The starting design is a nanobody aimed at the tail terminator protein from Paracoccaceae, and it sits across a face of beta strands and a neighbouring loop. The structures are models, and every effect on binding described here comes from a calculation, not from an experiment.

Target sequence: MTHYRTAYRNAVKDAIAGDAAFGDFTFLPAWSQKIDPSQLPVFGVATPSEGSSRQGGDTVHRVTTVRVAMKVVEAGDIEAELDDLSFDIEALVLPVLEPLSHIVELNSTATSTEAGGERKTGTLVMDFSVTRFTDAGNAT

Starting nanobody: QVQLQESGGGLVQPGGSLRLSCAASGDVSRILLIGWYRQSPGKQRELVATISSRGGTYHVYSVKGRFTISRENAKNAWYLQMNSLKPEDTGVYYCHALDTDLVDSWGQGTQVTVSS

Co-folded model of the target and the binder:
């Protein structure tokens, strides 16, 4: 039996890994603190936090953060590349989370760039809010 | 590594206001995302609001319209303006930072108590 947070992560991972645009990306199941530039591009999927509240009767309103993180190397316009990646990720992720939940929203898109010799390194983090209503004490 | 220091918590009556501050030091140039979280007694720590390195903000539904996350443009400081406070807002509020290596940093927390 698969916990719903695991189902979120697997659906997002599979959607990204299965898309041709991300064929050269390596999935990192545990994001290390320092990524060797030779490993880029990489992506990871996590569920770093969740809030829970009762919403009438025995129903629990669970809002889970689903995080997609990417790190890439680009010689050209790194900002444009990160914009394009964010668009593609939003288009891939929302449809696969929708059937697993009641409400899905993109909360934030955060980017940063760093010089890396001839090429720049870009980091992209996208946090989605995924809301599920469950019975009290039942995580299915 | 980033170090975070919260301030501004306290005791307030329902309907009142508080402004929480978070000061960051250390490797602050690598911060991607700042968040405010809160933890009520007997519950898990939960997200309240975030602000990205590009200024985009998010507020959870229960605080939207009452709380505003913001940053000091010229400083390494972030704020949570909390208006129209309710007893259910009571808890310990934590500042959180996520850096470009996805390393989390947490402050020590500041107590907010809303009671008559």
């Amino acid at each position: 039996m698969t916990h719903y947070r695991t189902a979120y992560r697997n659906a997002v991972k599979d959607a990204i890994a299965g898309d041709a645009a991300f064929g050269d990306f390596t999935f990192l199941p545990a994001w290390s603190q320092k990524i060797d530039p030779s490993q880029l591009p990489v992506f990871g999927v996590a569920t770093p936090s969740e809030g829970s509240s009762r919403q009438g009767g025995d129903t629990v309103h669970r809002v889970t953060t689903v995080r997609v993180a990417m790190k890439v190397v680009e010689a050209g316009d790194i900002e444009a590349e990160l914009d394009d990646l964010s668009f593609d990720i939003e288009a891939l992720v929302l449809p696969v989370l929708e059937p697993l939940s009641h409400i899905v929203e993109l909360n934030s898109t955060a980017t940063s760039t760093e010089a890396g010799g001839e090429r720049k390194t870009g980091t992209l983090v996208m946090d989605f809010s995924v809301t599920r209503f469950t019975d009290a004490g039942n995580a299915t | 590594q980033v170090q975070l220091q919260e301030s501004g918590g306290g005791l307030v009556q329902p309907g009142g206001s508080l402004r929480l501050s978070c000061a960051a030091s250390g490797d602050v140039s690598r911060i991607l995302l700042i968040g405010w979280y809160r933890q009520s007694p007997g519950k898990q720590r939960e997200l309240v609001a975030t602000i990205s390195s590009r200024g985009g903000t998010y507020h959870v539904y229960s605080v939207k319209g009452r709380f505003t996350i913001s940053r000091e443009n010229a400083k390494n400081a972030w704020y949570l303006q909390m208006n129209s406070l309710k007893p259910e807002d009571t808890g310990v509020y934590y500042c959180h930072a996520l850096d470009t290596d996805l390393v989390d940093s947490w402050g020590q927390g500041t107590q907010v108590t809303v009671s008559s």

Numbering runs sequentially along each chain, with no antibody scheme. In the binder's CDR1, Arg30 forms a salt bridge with target Glu114, and Leu32 lies against Ala110, Thr111, Ser112 and Val125. CDR2 meets the target around Asn107, Ala110 and Thr111, with binder Arg54 reaching out to Glu79. CDR3 touches target Trp31, Arg67, Ala69 and Lys71. This design is our first baseline.

Round 1 brings S52T and S53N. Binder Ser52 rests on target Ala110, and Ser53 hydrogen-bonds to the backbone of Thr111. Would the variant be preferred over the baseline?

Result: Yes, it is predicted to bind better, and it becomes the baseline. Thr52 and Asn53 keep the same partners, while binder Arg54 gains a hydrogen bond to the Thr111 backbone. Slightly larger polar side chains may fit this strand more snugly, though the round cannot divide the credit.

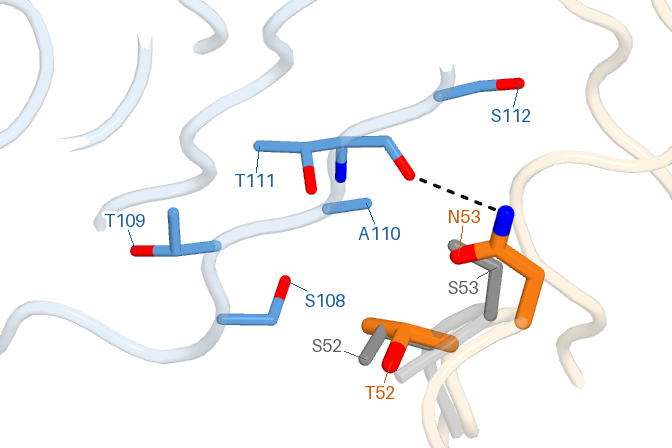
S52T and S53N beside target Ala110 and Thr111, with old side chains gray, new ones orange and target residues blue. These views use one predicted model apiece and draw its polar contacts as dashes; the text counts only contacts that most of the models share.

Round 2 combines Y58K, L98D and D101E. In the baseline, Tyr58 lies on target Asn107 and Leu98 on Val125, while Asp101 touches Gln33 and makes a backbone hydrogen bond with Trp31. Is binding lost?

Result: Yes, predicted binding declines sharply, and the model cannot place the binder reliably. Putting charges where an aromatic ring and a leucine were packed is plausibly costly, but no single mutation can be blamed.

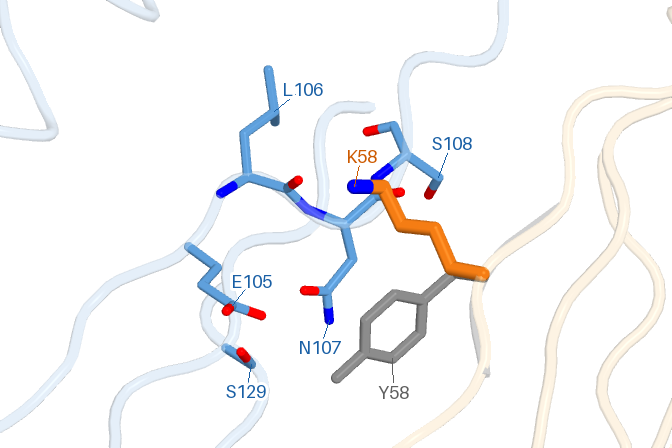
Y58K laid onto the baseline pose, near target Glu105, Asn107 and Ser129.

Round 3 tries Y58H, L98K and D101Y, at the same positions facing target Asn107, Val125 and the Trp31 loop. Suppose someone claims this is a better binder than the baseline: do you agree?

Result: Disagree; it is predicted to bind far worse, with no dependable pose. Histidine keeps a ring at 58, but a smaller one, and lysine puts a charge in the leucine's place. Either could matter, as could the bulk at 101.

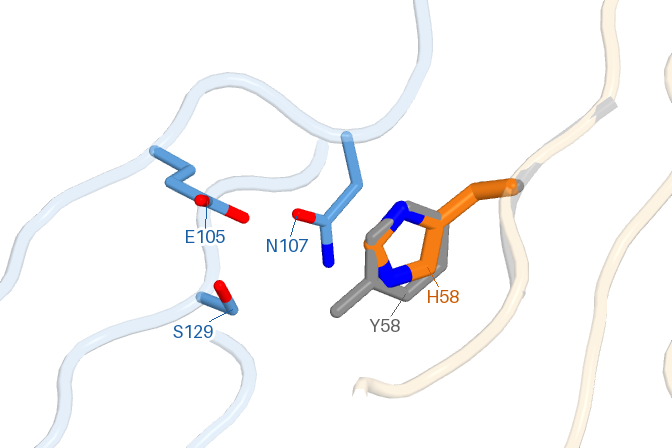
Y58H laid onto the baseline pose, near target Glu105, Asn107 and Ser129.

Round 4 pairs R54Y with L102Y. Binder Arg54 has a salt bridge to target Glu79 and hydrogen bonds to Thr111; Leu102 nestles against Trp31 and Ala69. What is your verdict: a help, a hindrance, or neither?

Result: A large hindrance, by prediction. The binder's placement becomes uncertain, so there are no new contacts to read. Two broad rings may be more than the interface can accommodate.

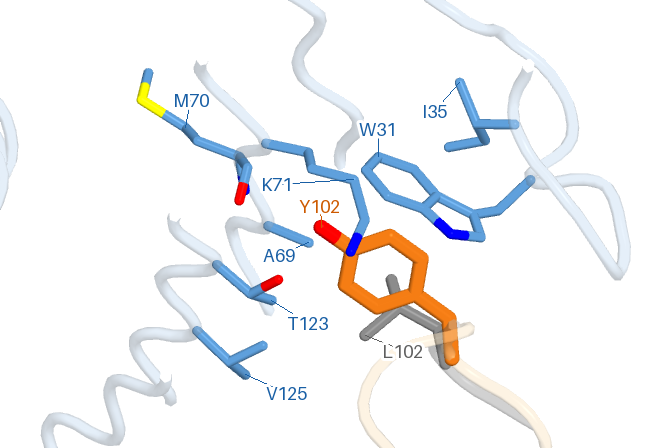
L102Y laid onto the baseline pose, among target Trp31, Ala69, Lys71 and Val125.

Round 5 makes L33K, L98I and V103Q. Binder Leu33 only grazes target Ala110 and Asp127, Leu98 lies on Val125, and Val103 leans on Gln33. Would these mutations compromise the binder's hold?

Result: Yes, the modelled hold weakens. Lys33 gains a salt bridge to target Asp127 and a hydrogen bond to Ser108, but it also comes close to the positive Arg67. Ile98 now rests on Arg67, Gln103 merely skims the Trp31 loop, and binder Asp101 picks up Lys34. Repulsion and looser packing may outweigh the new polar bonds.

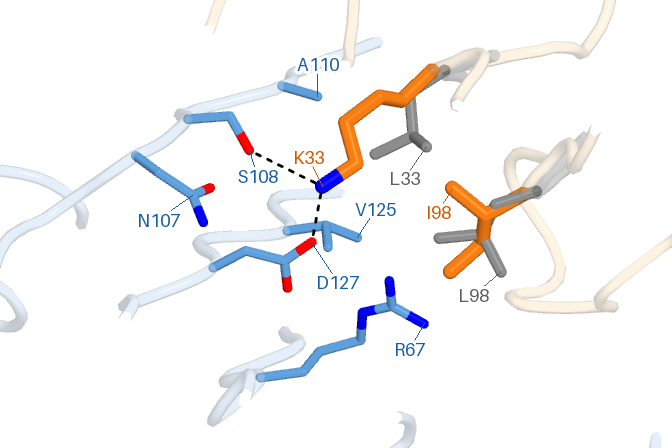
L33K and L98I with target Arg67, Ser108, Val125 and Asp127.

Round 6 introduces R30Y, Y58R and D101P. The old binder residues supply, respectively, the salt bridge to target Glu114, the packing on Asn107, and the contacts with Trp31 and Gln33. What would you expect for binding strength?

Result: A steep fall is predicted, and no convincing complex emerges. Proline lacks a backbone NH and restricts the chain, which could distort CDR3, but the lost charge at 30 and the lost ring at 58 are also candidates.

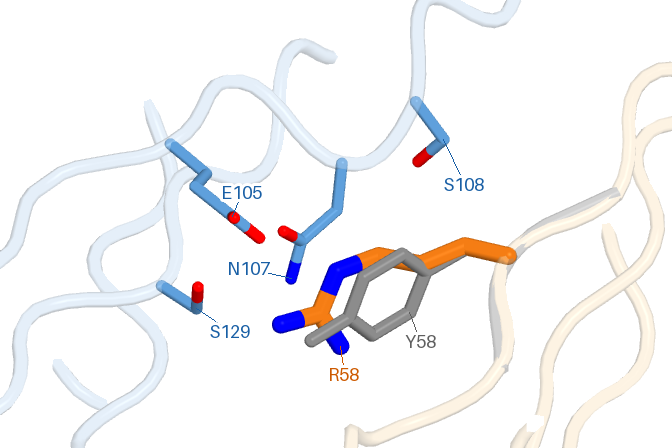
Y58R laid onto the baseline pose, near target Glu105, Asn107 and Ser108.

Round 7 has two conservative mutations, T50S and D101N. Binder Thr50 just brushes target Ser108, and Asp101 sits against the Trp31 loop. Would this variant be preferred?

Result: No, the baseline is predicted to bind far better, and the variant finds no reliable pose. Asparagine keeps aspartate's shape without its charge, so that charge may matter, although T50S cannot be excluded.

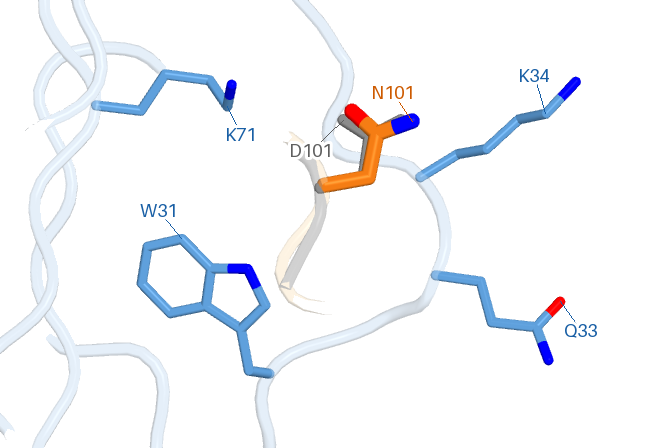
D101N beside target Trp31, Gln33, Lys34 and Lys71.

Round 8 makes Y58M alone, replacing the binder ring that rests on target Asn107. Is binding lost?

Result: Yes, computed binding drops heavily, and the pose becomes uncertain. Methionine is hydrophobic but flexible, with neither a flat face nor a hydroxyl. Since the lysine, histidine and arginine variants also fared badly, tyrosine's particular shape seems important against this polar patch.

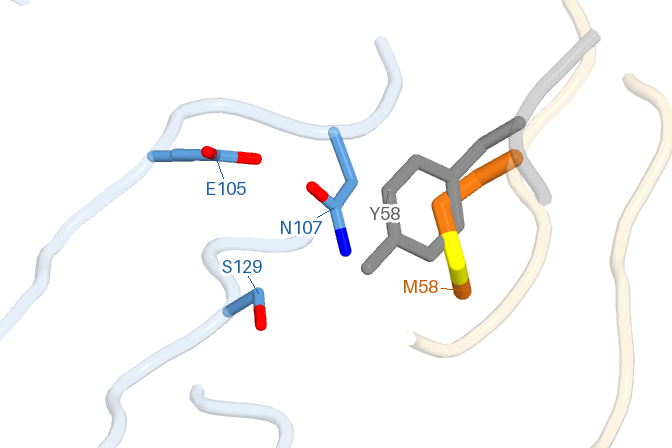
Y58M near target Glu105, Asn107 and Ser129.

Round 9 makes L98P, at the binder leucine lying on target Val125. The claim is that proline gives a better binder. Agree or disagree?

Result: Disagree; predicted binding is far worse, with no trustworthy placement. Proline shortens the side chain's reach and constrains the base of CDR3. Every replacement so far has been in a weaker variant, which suggests that leucine's length and nonpolar shape suit this spot.

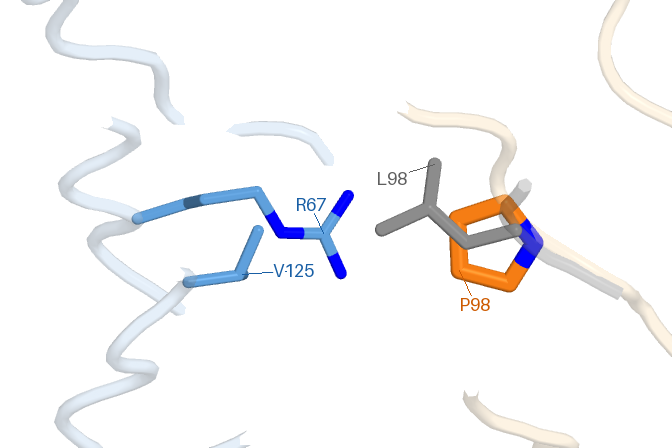
L98P laid onto the baseline pose, near target Arg67 and Val125.

Round 10 makes T52S, returning the binder residue that rests on target Ala110 to its starting identity. A help, a hindrance, or neither?

Result: Neither, really; predicted binding is about the same, and Thr52 stays. Ser52 still meets Ala110, although binder Arg54 loses its bond to the Thr111 backbone and Val103 leaves Gln33. The threonine methyl seems dispensable, which points to Asn53 as the likelier source of the gain in round 1.

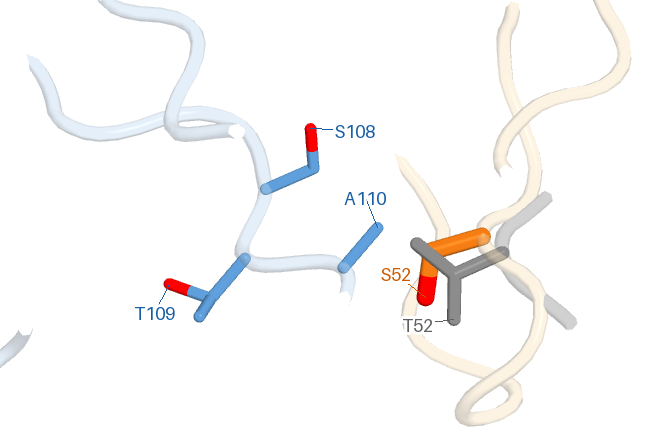
T52S beside target Ser108, Thr109 and Ala110.

Round 11 makes L102Y by itself, where the binder's leucine sits against target Trp31 and Ala69. Would it compromise the hold?

Result: Yes, the predicted hold is weaker. Yet Tyr102 keeps both partners, reaches Thr123 and Val125, and hydrogen-bonds to the backbones of Met70 and Leu124. These contacts do not explain the decline; crowding or the cost of burying a hydroxyl might. The deeper fall in round 4 suggests that R54Y added harm of its own.

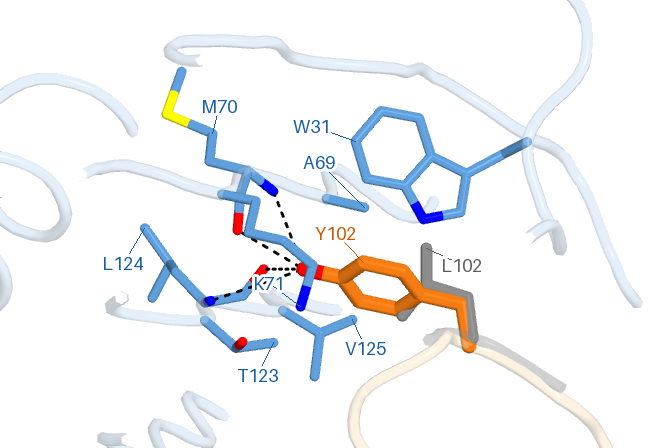
L102Y among target Trp31, Ala69, Met70, Thr123, Leu124 and Val125.

Round 12 makes D104F, at a binder aspartate with no consistent target contact. What would you expect it to do, if anything?

Result: It is predicted to weaken binding greatly, leaving the pose in doubt. Direct contacts offer no explanation. Asp104 may help shape CDR3, or its charge may complement target Arg67 from a distance.

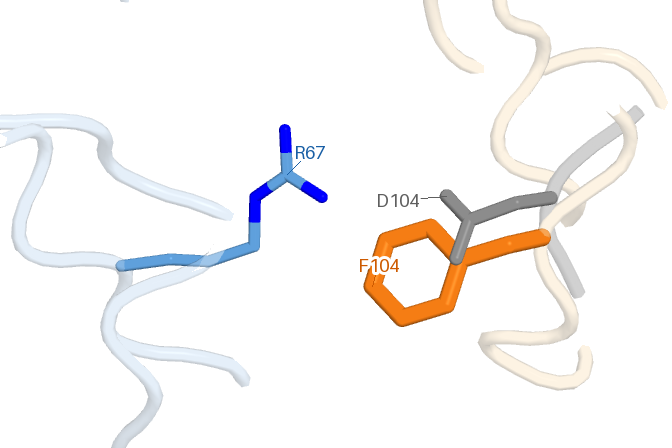
D104F with target Arg67.

Round 13 combines S29F, L33M and G56D. Binder Ser29 and Gly56 have no lasting contact with the target, and Leu33 only grazes Ala110 and Asp127. Would this variant be preferred?

Result: Yes, it is predicted to bind better, and all three mutations enter the baseline. Phe29 still has no stable partner, Met33 lightly touches target Arg67, Ser108, Val125 and Asp127, and Asp56 brushes Thr109. A flexible, neutral methionine may suit the mixed charges around position 33 better than lysine did, but these faint contacts cannot show which mutation helps.

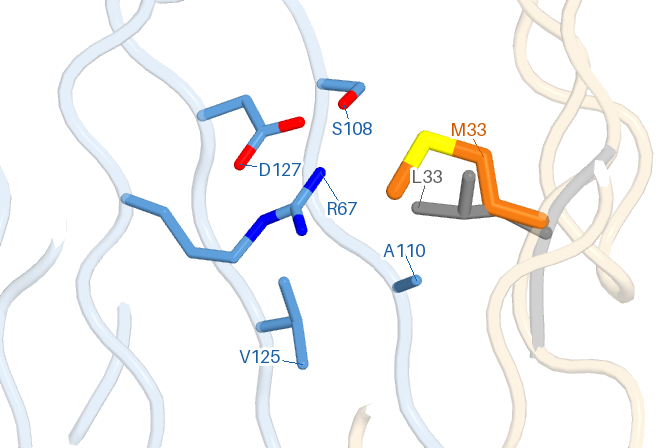
L33M among target Arg67, Ser108, Ala110, Val125 and Asp127.

Round 14 makes D101T. In the present baseline, binder Asp101 lies against target Lys34. Is binding lost?

Result: Yes, predicted binding falls a long way, and the model settles on no clear pose. This time the mutation at 101 stands alone. A short acidic side chain may suit the nearby lysine and the loop's geometry, which would also fit the poor showing of the variants with neutral residues or the longer glutamate.

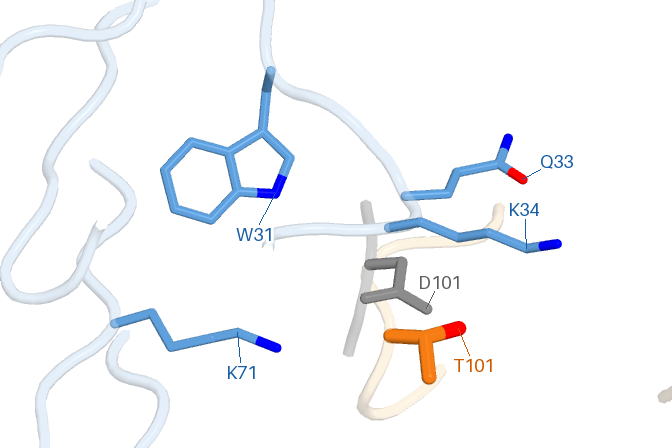
D101T beside target Trp31, Gln33, Lys34 and Lys71.

Round 15 makes R54G, removing the binder side chain that forms a salt bridge with target Glu79 and a hydrogen bond with Thr111. The claim is that this improves the binder. Agree or disagree?

Result: Agree; it is predicted to bind better, and Gly54 joins the baseline. Glycine makes no persistent target contact, so contacts do not account for the gain. An exposed salt bridge can be worth little, and glycine may let CDR2 turn more comfortably, something tyrosine would not offer.

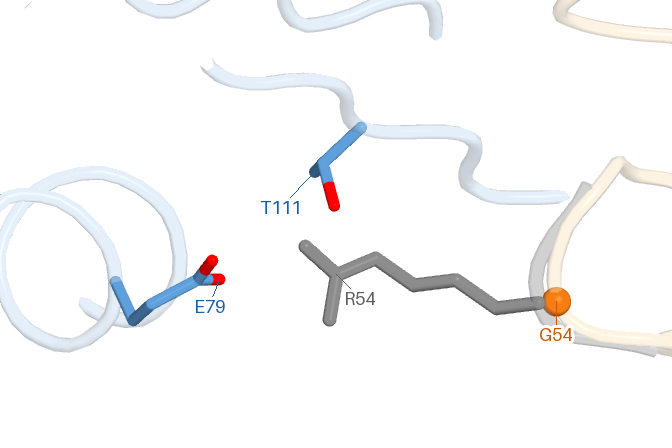
R54G with target Glu79 and Thr111.

Round 16 makes T57V, Y58R and V103A. Binder Thr57 skims target Asn107, Tyr58 rests on it, and Val103 leans on Gln33. A help, a hindrance, or neither?

Result: A severe hindrance in the prediction, with no credible pose. Losing Tyr58 is the leading suspect, given round 8, though the other mutations may contribute.

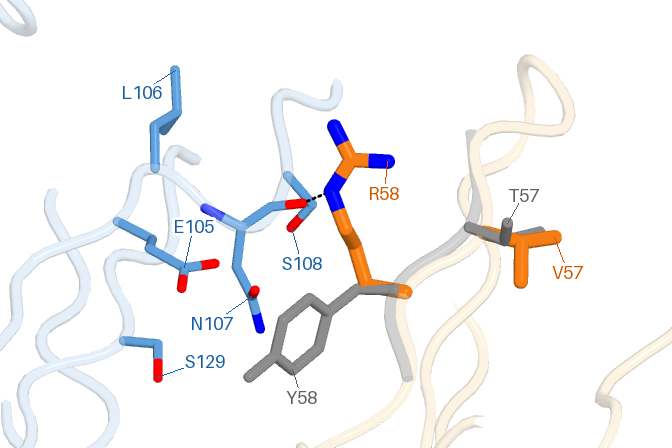
Y58R and T57V laid onto the baseline pose, near target Glu105, Asn107 and Ser108.

The best design is therefore the baseline from round 15, carrying S29F, L33M, S52T, S53N, R54G and G56D. It is predicted to bind far better than the start, with moderate confidence in the modelled interface.

Final nanobody: QVQLQESGGGLVQPGGSLRLSCAASGDVFRILMIGWYRQSPGKQRELVATITNGGDTYHVYSVKGRFTISRENAKNAWYLQMNSLKPEDTGVYYCHALDTDLVDSWGQGTQVTVSS

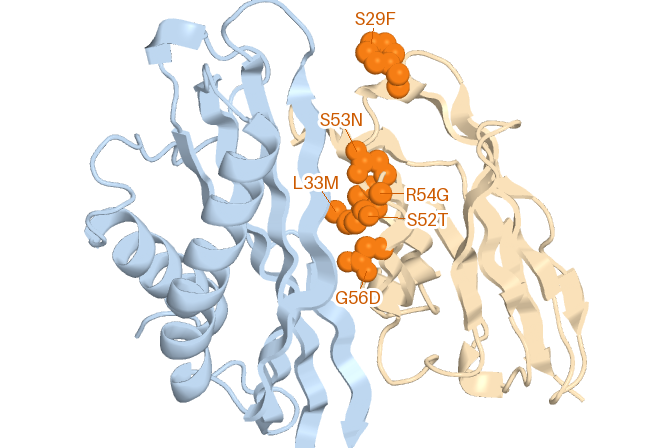
The final complex, with the target pale blue, the binder pale orange and side chains that differ from the start as orange spheres.

So what does this target want? Along its strands, the predictions favor binder Leu32 against Ala110 to Ser112 and Val125, serine or threonine at 52 on Ala110, asparagine at 53 bonding to the Thr111 backbone, and tyrosine at 58 on Asn107. In CDR3 they favor leucine at 98 against target Arg67 and Val125, and leucine at 102 against Trp31 and Ala69. Binder Thr100 and Asp101 make backbone hydrogen bonds with Lys71 and Trp31, respectively, and Val103 rests on Gln33. Leu32 and Thr100 were never varied, so their roles are read from the structure alone.

The predictions also favor keeping aspartate at binder positions 101 and 104, using glycine at 54, and, more tentatively, having a neutral side chain at 33. They argue against replacing Tyr58, putting proline at 98, or placing aromatic bulk at 102 or 104. Extra salt bridges and hydrogen bonds are no guarantee here: the models improve through adjustments in CDR1 and CDR2 that leave Tyr58 and CDR3 intact.